Biochemist: The target is an Asp23/Gls24 family envelope stress response protein from Chloroflexota: MYEESQGTITIATTVLNTIARLTTLSVPGVARMGNNGQLLQTNIGTNVKVIDNKVKADIFIVVRSDVNFYETGQRIQQEVTRSIKEIVGMDVQAINVYIQDVEYPLPEPSTSASE

The starting nanobody, numbered sequentially, is: QVQLQESGGGLVAAGGSLRLSCAASGNTFEIFLMGWYRQAPGKERELVASILYGGRTNYADSVKGRFTISRDNAKNTVYLAMASLKPEDTAVYYCAAGNIPLGGFRGFSPEYYKYWGQGTQVTVSS

Predicted starting complex, target first:
């Protein structure tokens, strides 16, 4: 048949995890990825599945204390959805964001206070 | 291929404001990192500001509090709002863009910038 002459394209879930992680880290207010028990570096803080050719991702983060937590989560959902669609060409079923902890700013050195 | 087109430069009095724009063509991965560099006469090109796809930014110390970088991912456009301009801000301003390798991301490293615009002149008179 005509279609089989071109072969197939398969996208590994590690690629999807990497895109989700990098996009998440690019959002203001994300301090770092959270801990989801994964040992692979590309899967740290992300659990990605493909269901009926759509992506479902659970994303675990630590947020900075100086941002709105809910709005940060919403921004992650929007940007991860967009990046998966634009980079990989796949639709997204759901992006679930789990805020596991809050990172507080460290005390500033006394020299910065003189400004 | 990614093409970058700057606009918005010009002559402005000290203390004034300008807004630079840079429209990008290309796929999202190739412009995941965008930024502005500048080169003054007799000086090396230096980073002014950078912004990641999700909105995270970095600024040179000399422009913090005066310049604001932003991006509109729907339009593939990055902006540099410049306020409180000083004569030392006079330079050619270059838009730059790059991708982040899937194998890692190490912050706002200069080696990620693979595409450069033609530049737009900003002149701040005293």
């Amino acid at each position: 048949m005509y279609e089989e002459s071109q072969g197939t394209i398969t996208i590994a879930t590690t690629v999807l995890n990497t895109i989700a992680r990098l996009t998440t880290l690019s959002v203001p207010g994300v301090a770092r990825m959270g801990n989801n028990g994964q040992l692979l570096q590309t899967n740290i803080g992300t659990n990605v599945k493909v269901i009926d050719n759509k992506v479902k991702a659970d994303i675990f983060i630590v947020v900075r204390s100086d941002v709105n937590f809910y709005e940060t989560g919403q921004r992650i959902q929007q940007e991860v959805t967009r990046s998966i669609k634009e980079i990989v060409g796949m639709d997204v079923q759901a992006i679930n964001v789990y805020i596991q902890d809050v990172e507080y700013p460290l005390p500033e050195p006394s020299t910065s206070a003189s400004e | 291929q990614v093409q970058l087109q700057e606009s918005g430069g010009g002559l402005v009095a000290a203390g004034g404001s300008l807004r630079l724009s840079c429209a990008a063509s290309g796929n999202t991965f190739e412009i995941f990192l965008m930024g502005w560099y500048r080169q003054a006469p007799g000086k090396e090109r230096e980073l002014v500001a950078s912004i990641l796809y999700g909105g995270r930014t970095n600024y040179a110390d000399s422009v913090k509090g005066r310049f604001t970088i932003s991006r509109d991912n729907a339009k593939n456009t990055v902006y540099l709002a410049m306020a409180s301009l000083k004569p030392e801000d006079t330079a050619v301003y270059y838009c730059a863009a790059g991708n982040i390798p899937l194998g890692g991301f190490r912050g706002f490293s200069p080696e990620y910038y693979k595409y450069w615009g033609q530049g737009t002149q900003v002149t701040v008179s005293s």

Structural biologist: All structures and binding outcomes here are predicted from modelled complexes, not measured.

Biochemist: The first mutant has F32L and G55D. The binder's F32, in CDR1, rests on target T23 and S26, while G55, in CDR2, shares a backbone hydrogen bond with S26. Is this bad news for binding?

Structural biologist: Yes, very bad by prediction, with no reliable placement on the target. Leucine may cover less surface, and aspartate may strain the glycine turn.

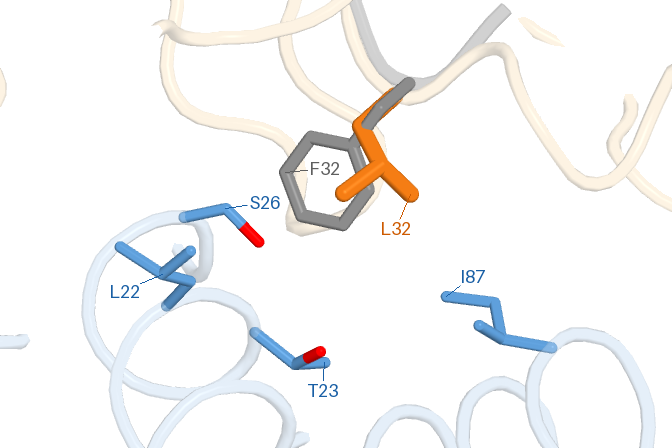
F32L near target T23 and S26, with the old side chain gray, the new one orange and target residues blue. In every panel, a dashed line is a polar contact in that particular model; the discussion ignores those that don't recur across predictions.

Biochemist: Next come L52Y, Y53N and I100A. L52 contacts target S26, Y53 spans T23, E79, R82 and S83, and I100, in CDR3, meets L22. What is your estimate?

Structural biologist: Much weaker binding, by this estimate. No convincing complex emerges, perhaps because two sizeable contacts shrink while position 52 gets crowded.

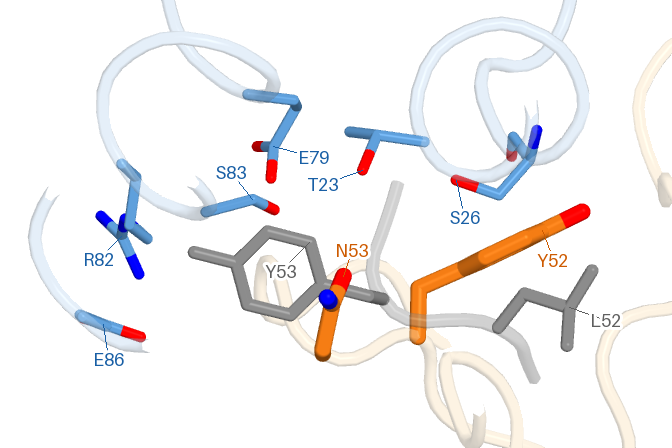
Y53N and L52Y near target T23, S26, E79 and S83.

Biochemist: Does F32L with G54E raise, lower or preserve binding? G54's backbone hydrogen-bonds to target S26 and R75.

Structural biologist: It lowers predicted binding sharply, leaving the pose uncertain. Glutamate may not fit where the backbone approaches so closely, and the target's E79 could repel it.

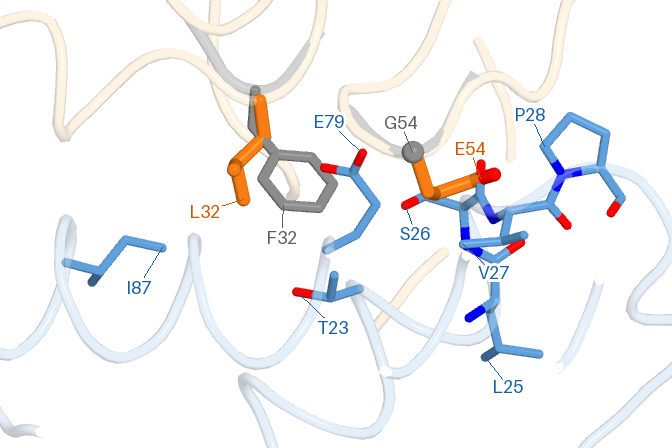
G54E and F32L near target T23, S26 and E79.

Biochemist: What verdict would you give F32L, Y53E and G54N, at the contacts around target T23 and S26?

Structural biologist: Strongly unfavourable in the model, with no dependable pose. Both aromatic rings are gone, which probably costs packing against the target's helices.

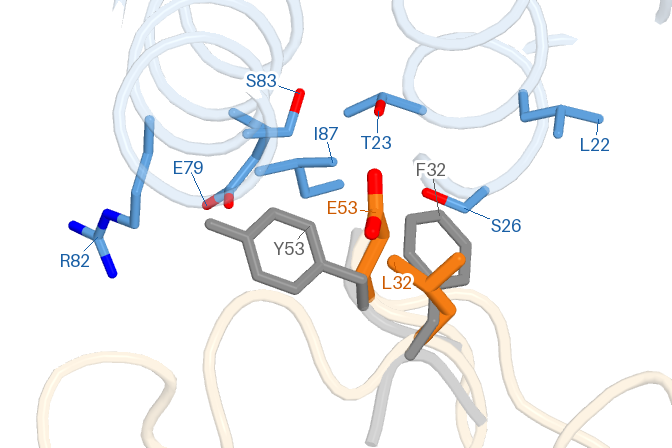
Y53E and F32L near target T23, S26, E79 and R82.

Biochemist: Are L52E, G55N and F105W bad news? The first two positions meet target S26, and F105 only grazes L22.

Structural biologist: Yes, predicted binding falls steeply and the placement is unresolved. Putting a charge at a leucine contact could be costly, though either companion might contribute.

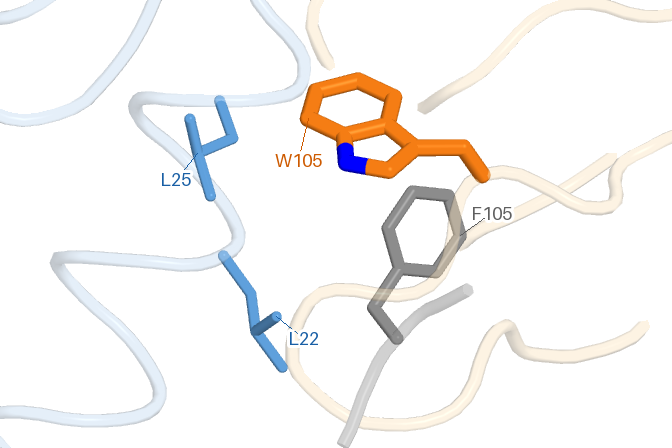
F105W near target L22 and L25.

Biochemist: What is your estimate for T28E with G54S? T28 hydrogen-bonds to target E86 and lies against E86 and I87; G54 bonds to S26 and R75.

Structural biologist: Far weaker binding is expected, without a credible pose. Glutamate could repel the target's E86, and even serine may be too large at 54.

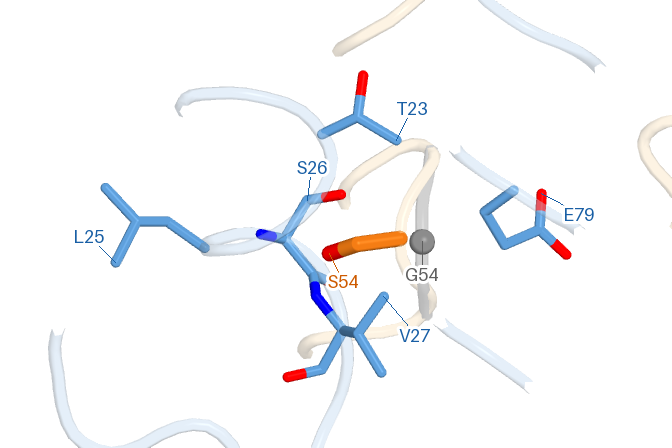
G54S near target L25, S26 and E79.

Biochemist: And F32L with Y53N, changing both rings on target T23: does that raise or lower binding?

Structural biologist: It lowers it greatly in the prediction, with no settled complex. The glycines are intact here, suggesting that at least one ring matters in itself.

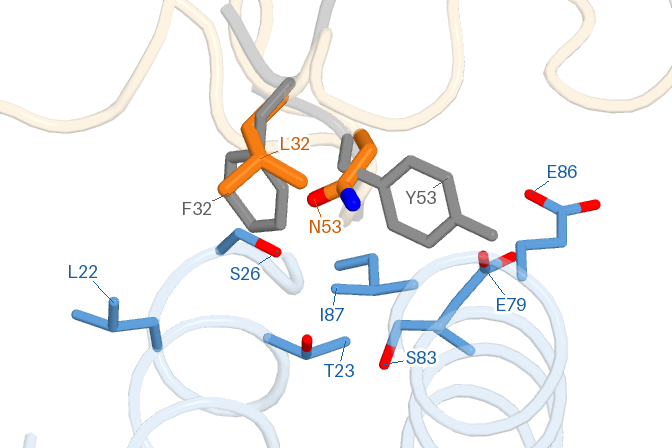
Y53N and F32L near target T23, S26 and S83.

Biochemist: Your verdict on F32L, L52G and G54N? All three original residues touch target S26.

Structural biologist: Very unfavourable, as modelled, and the pose is doubtful. Trimming two side chains and altering the turn plausibly dismantles the fit around that serine.

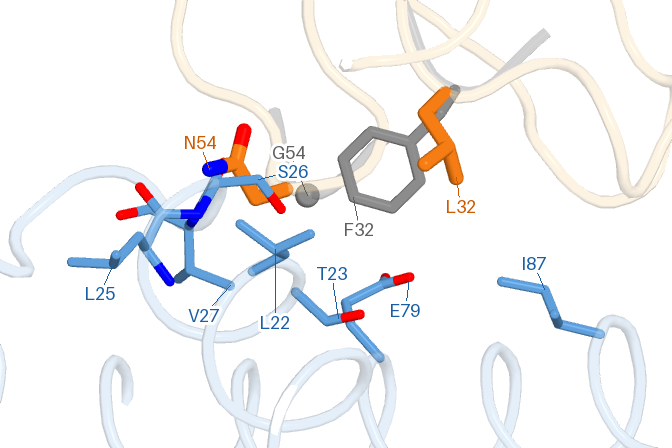
G54N and F32L near target T23, L25 and S26.

Biochemist: Are G54D, R56Q and I100V bad news? Alongside G54 on target S26 and I100 on L22, R56 hydrogen-bonds to the backbone of L25, S26 and V30, though it lies near the target's like-charged R64.

Structural biologist: Yes, a large predicted loss, with no trustworthy pose. Any relief of repulsion may be outweighed by glutamine's shorter reach or the other substitutions.

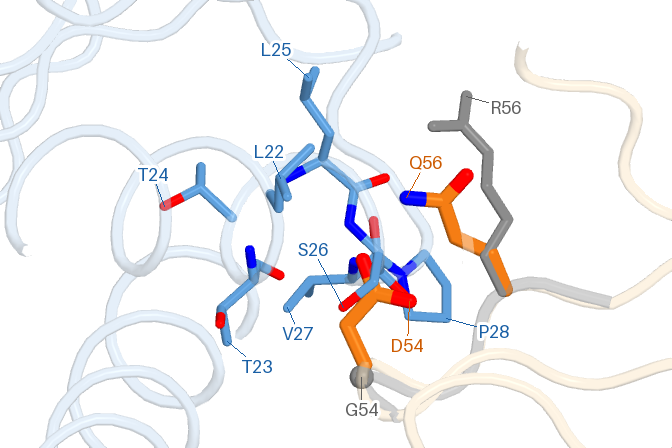
R56Q and G54D near target L25, S26 and P28.

Biochemist: How do you estimate F29L, L52G and L102V? The originals contact target I87, S26 and T18, respectively.

Structural biologist: Binding weakens greatly, by this estimate, and no clear arrangement appears. All three side chains shrink, so lost nonpolar packing is a reasonable guess.

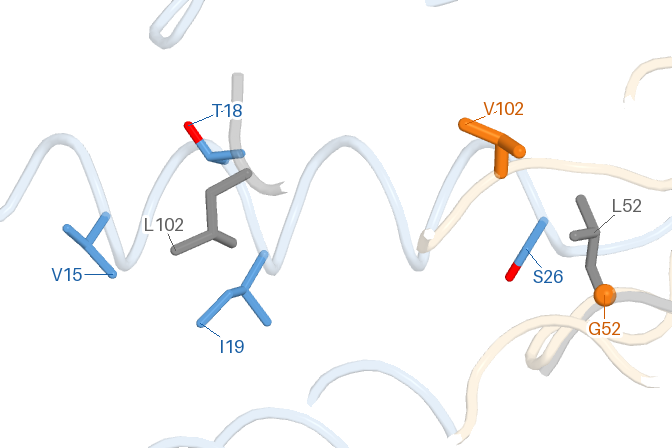
L102V and L52G near target T18, I19 and S26.

Biochemist: Do F32S, I100F and F105M raise or lower binding? F32 covers target T23 and S26; the others adjoin L22.

Structural biologist: They lower computed binding drastically, with no firm placement. A new ring at 100 apparently cannot replace those removed, and may itself crowd the helix.

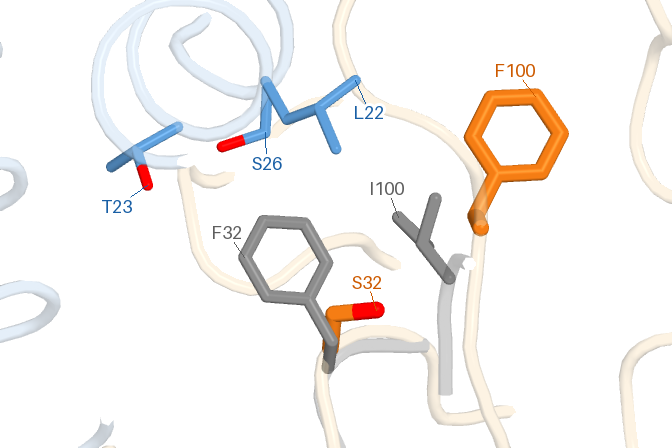
F32S and I100F near target L22, T23 and S26.

Biochemist: What verdict for T28E and G55S, at the hydrogen bonds to target E86 and S26?

Structural biologist: Heavily unfavourable by prediction, with the pose undetermined. Charge repulsion is again possible, as is a turn needing glycine's unusual backbone angles.

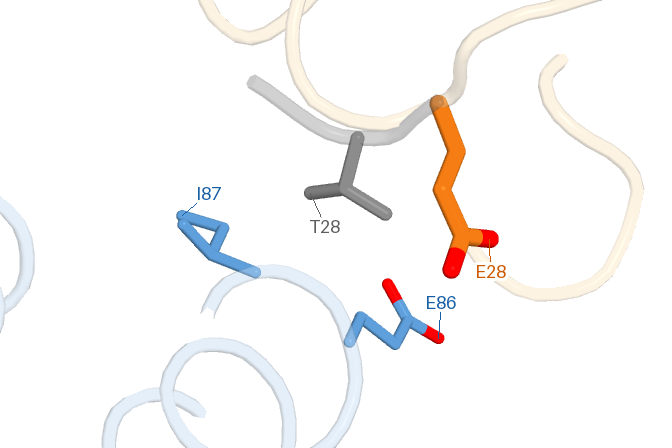
T28E near target E86 and I87.

Biochemist: Are F29Q, L52Y and F105G bad news? F29 leans on target I87, L52 on S26, and F105 brushes L22.

Structural biologist: Yes, expected binding drops a long way, with no persuasive pose. Two hydrophobic rings disappear, and tyrosine may fit poorly at 52. The starting design remains the baseline.

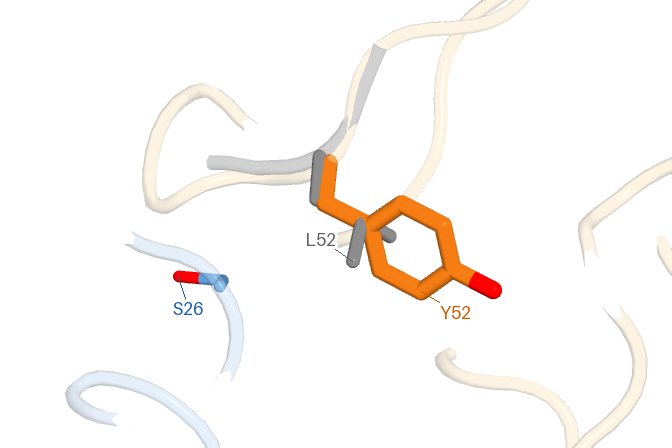
L52Y near target S26.

Biochemist: What is your estimate for E30Y in CDR1 and K114Q in CDR3? Neither original residue touches the target consistently.

Structural biologist: Binding strengthens, by this estimate, and both substitutions enter the baseline. Y30 settles against target I87, while Q114 makes no lasting contact. The binder's I100 gains target I19, but T28 loses its bond to E86 and its packing on I87. A ring probably suits that nonpolar isoleucine better than a carboxylate, although the pair is not separated.

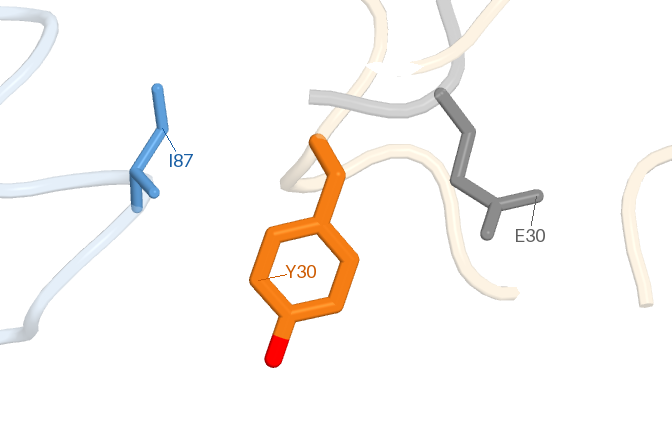
E30Y near target I87.

Biochemist: On that baseline, do F29L, F32Y and Y112S raise or lower binding? F29 now skims target E86 and I87, F32 rests on L22 and S26, and Y112 has no regular contact.

Structural biologist: They lower predicted binding markedly, with no reliable pose, so none is kept. The old contacts explain little; F29 or Y112 might support the binder's loops.

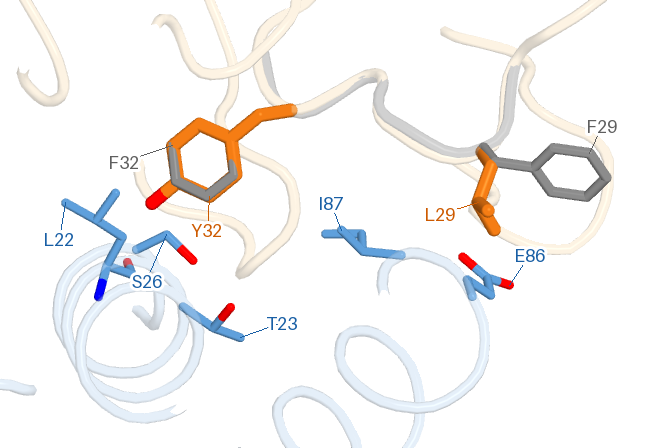
F32Y and F29L near target L22, S26 and I87.

Biochemist: Your verdict on F32Y, N99Q and G103D? F32 lies on target L22 and S26; the two CDR3 residues have no steady contact.

Structural biologist: Strongly favourable; predicted binding goes well up, and all three join the baseline. Y32 keeps that packing and adds a hydrogen bond to the backbone of target L22. The binder's Y30 gains a bond to target T23 and packing on S83, and F29 rests on I87 again. Y53 loses a bond to target E86, and L102 leaves T18.

Y32's hydroxyl is a plausible contributor, but it also appears in the previous mutant, so its companions matter. Q99 and D103 make no steady contact and might shape CDR3.

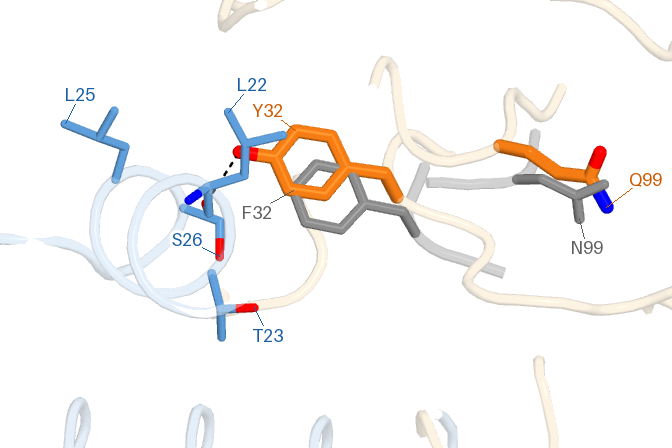
F32Y and N99Q with target L22, T23 and S26.

Biochemist: Are Y53Q, G54R and R56S bad news? Y53 now covers target T23, S83 and I87, and G54 bonds to S26 and R75. R56 bonds to the L25 and S26 backbone and lies against S26 and P28.

Structural biologist: Yes, predicted binding falls far below the baseline, with no convincing complex. Two long side chains are lost, and arginine at 54 could crowd the turn or repel target R75.

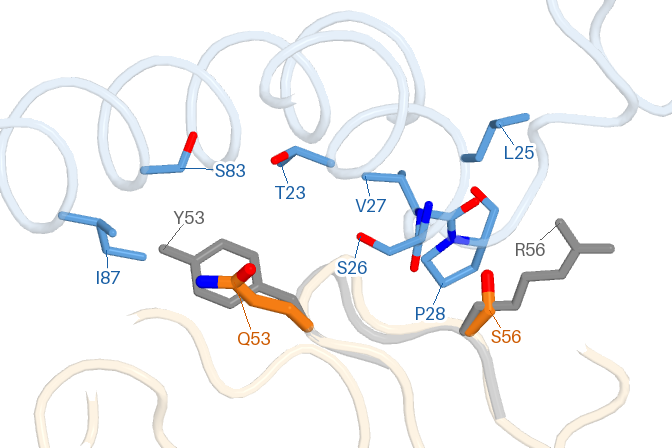
R56S and Y53Q near target T23, S26, P28 and S83.

Biochemist: Which design is best overall?

Structural biologist: The one carrying E30Y, F32Y, N99Q, G103D and K114Q, with a confidently modelled interface and far better predicted binding than the start: QVQLQESGGGLVAAGGSLRLSCAASGNTFYIYLMGWYRQAPGKERELVASILYGGRTNYADSVKGRFTISRDNAKNTVYLAMASLKPEDTAVYYCAAGQIPLDGFRGFSPEYYQYWGQGTQVTVSS

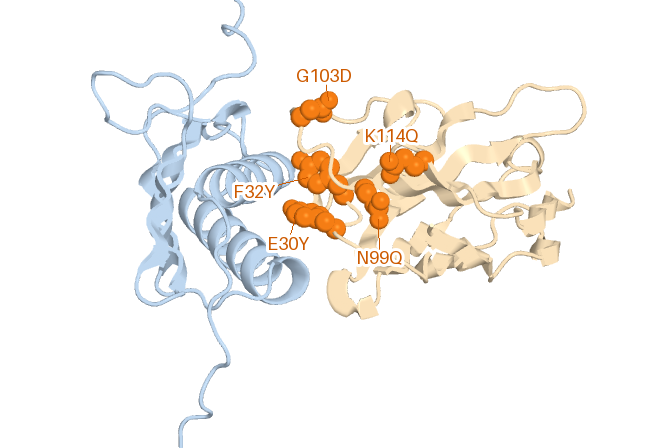
The whole final complex, with the target pale blue, the binder pale orange and side chains differing from the start as orange spheres.

Biochemist: What does this target want from a binder?

Structural biologist: The predictions favour aromatic cover over its helices: binder F29, Y30 and Y53 around target I87, and Y32 over L22 and S26, with the tyrosines at 30 and 32 also supplying hydrogen bonds. They favour keeping L52, G54, G55 and R56 around target S26, where the glycines allow close backbone bonding and arginine reaches L25 and P28. Hydrophobic I100 and F105 cover target L22.

They disfavour mutants that remove those rings, replace either glycine, shorten R56, change L52 or put an acid near target E86. Since every substitution comes with others, these are patterns across mutants, and no single effect is established.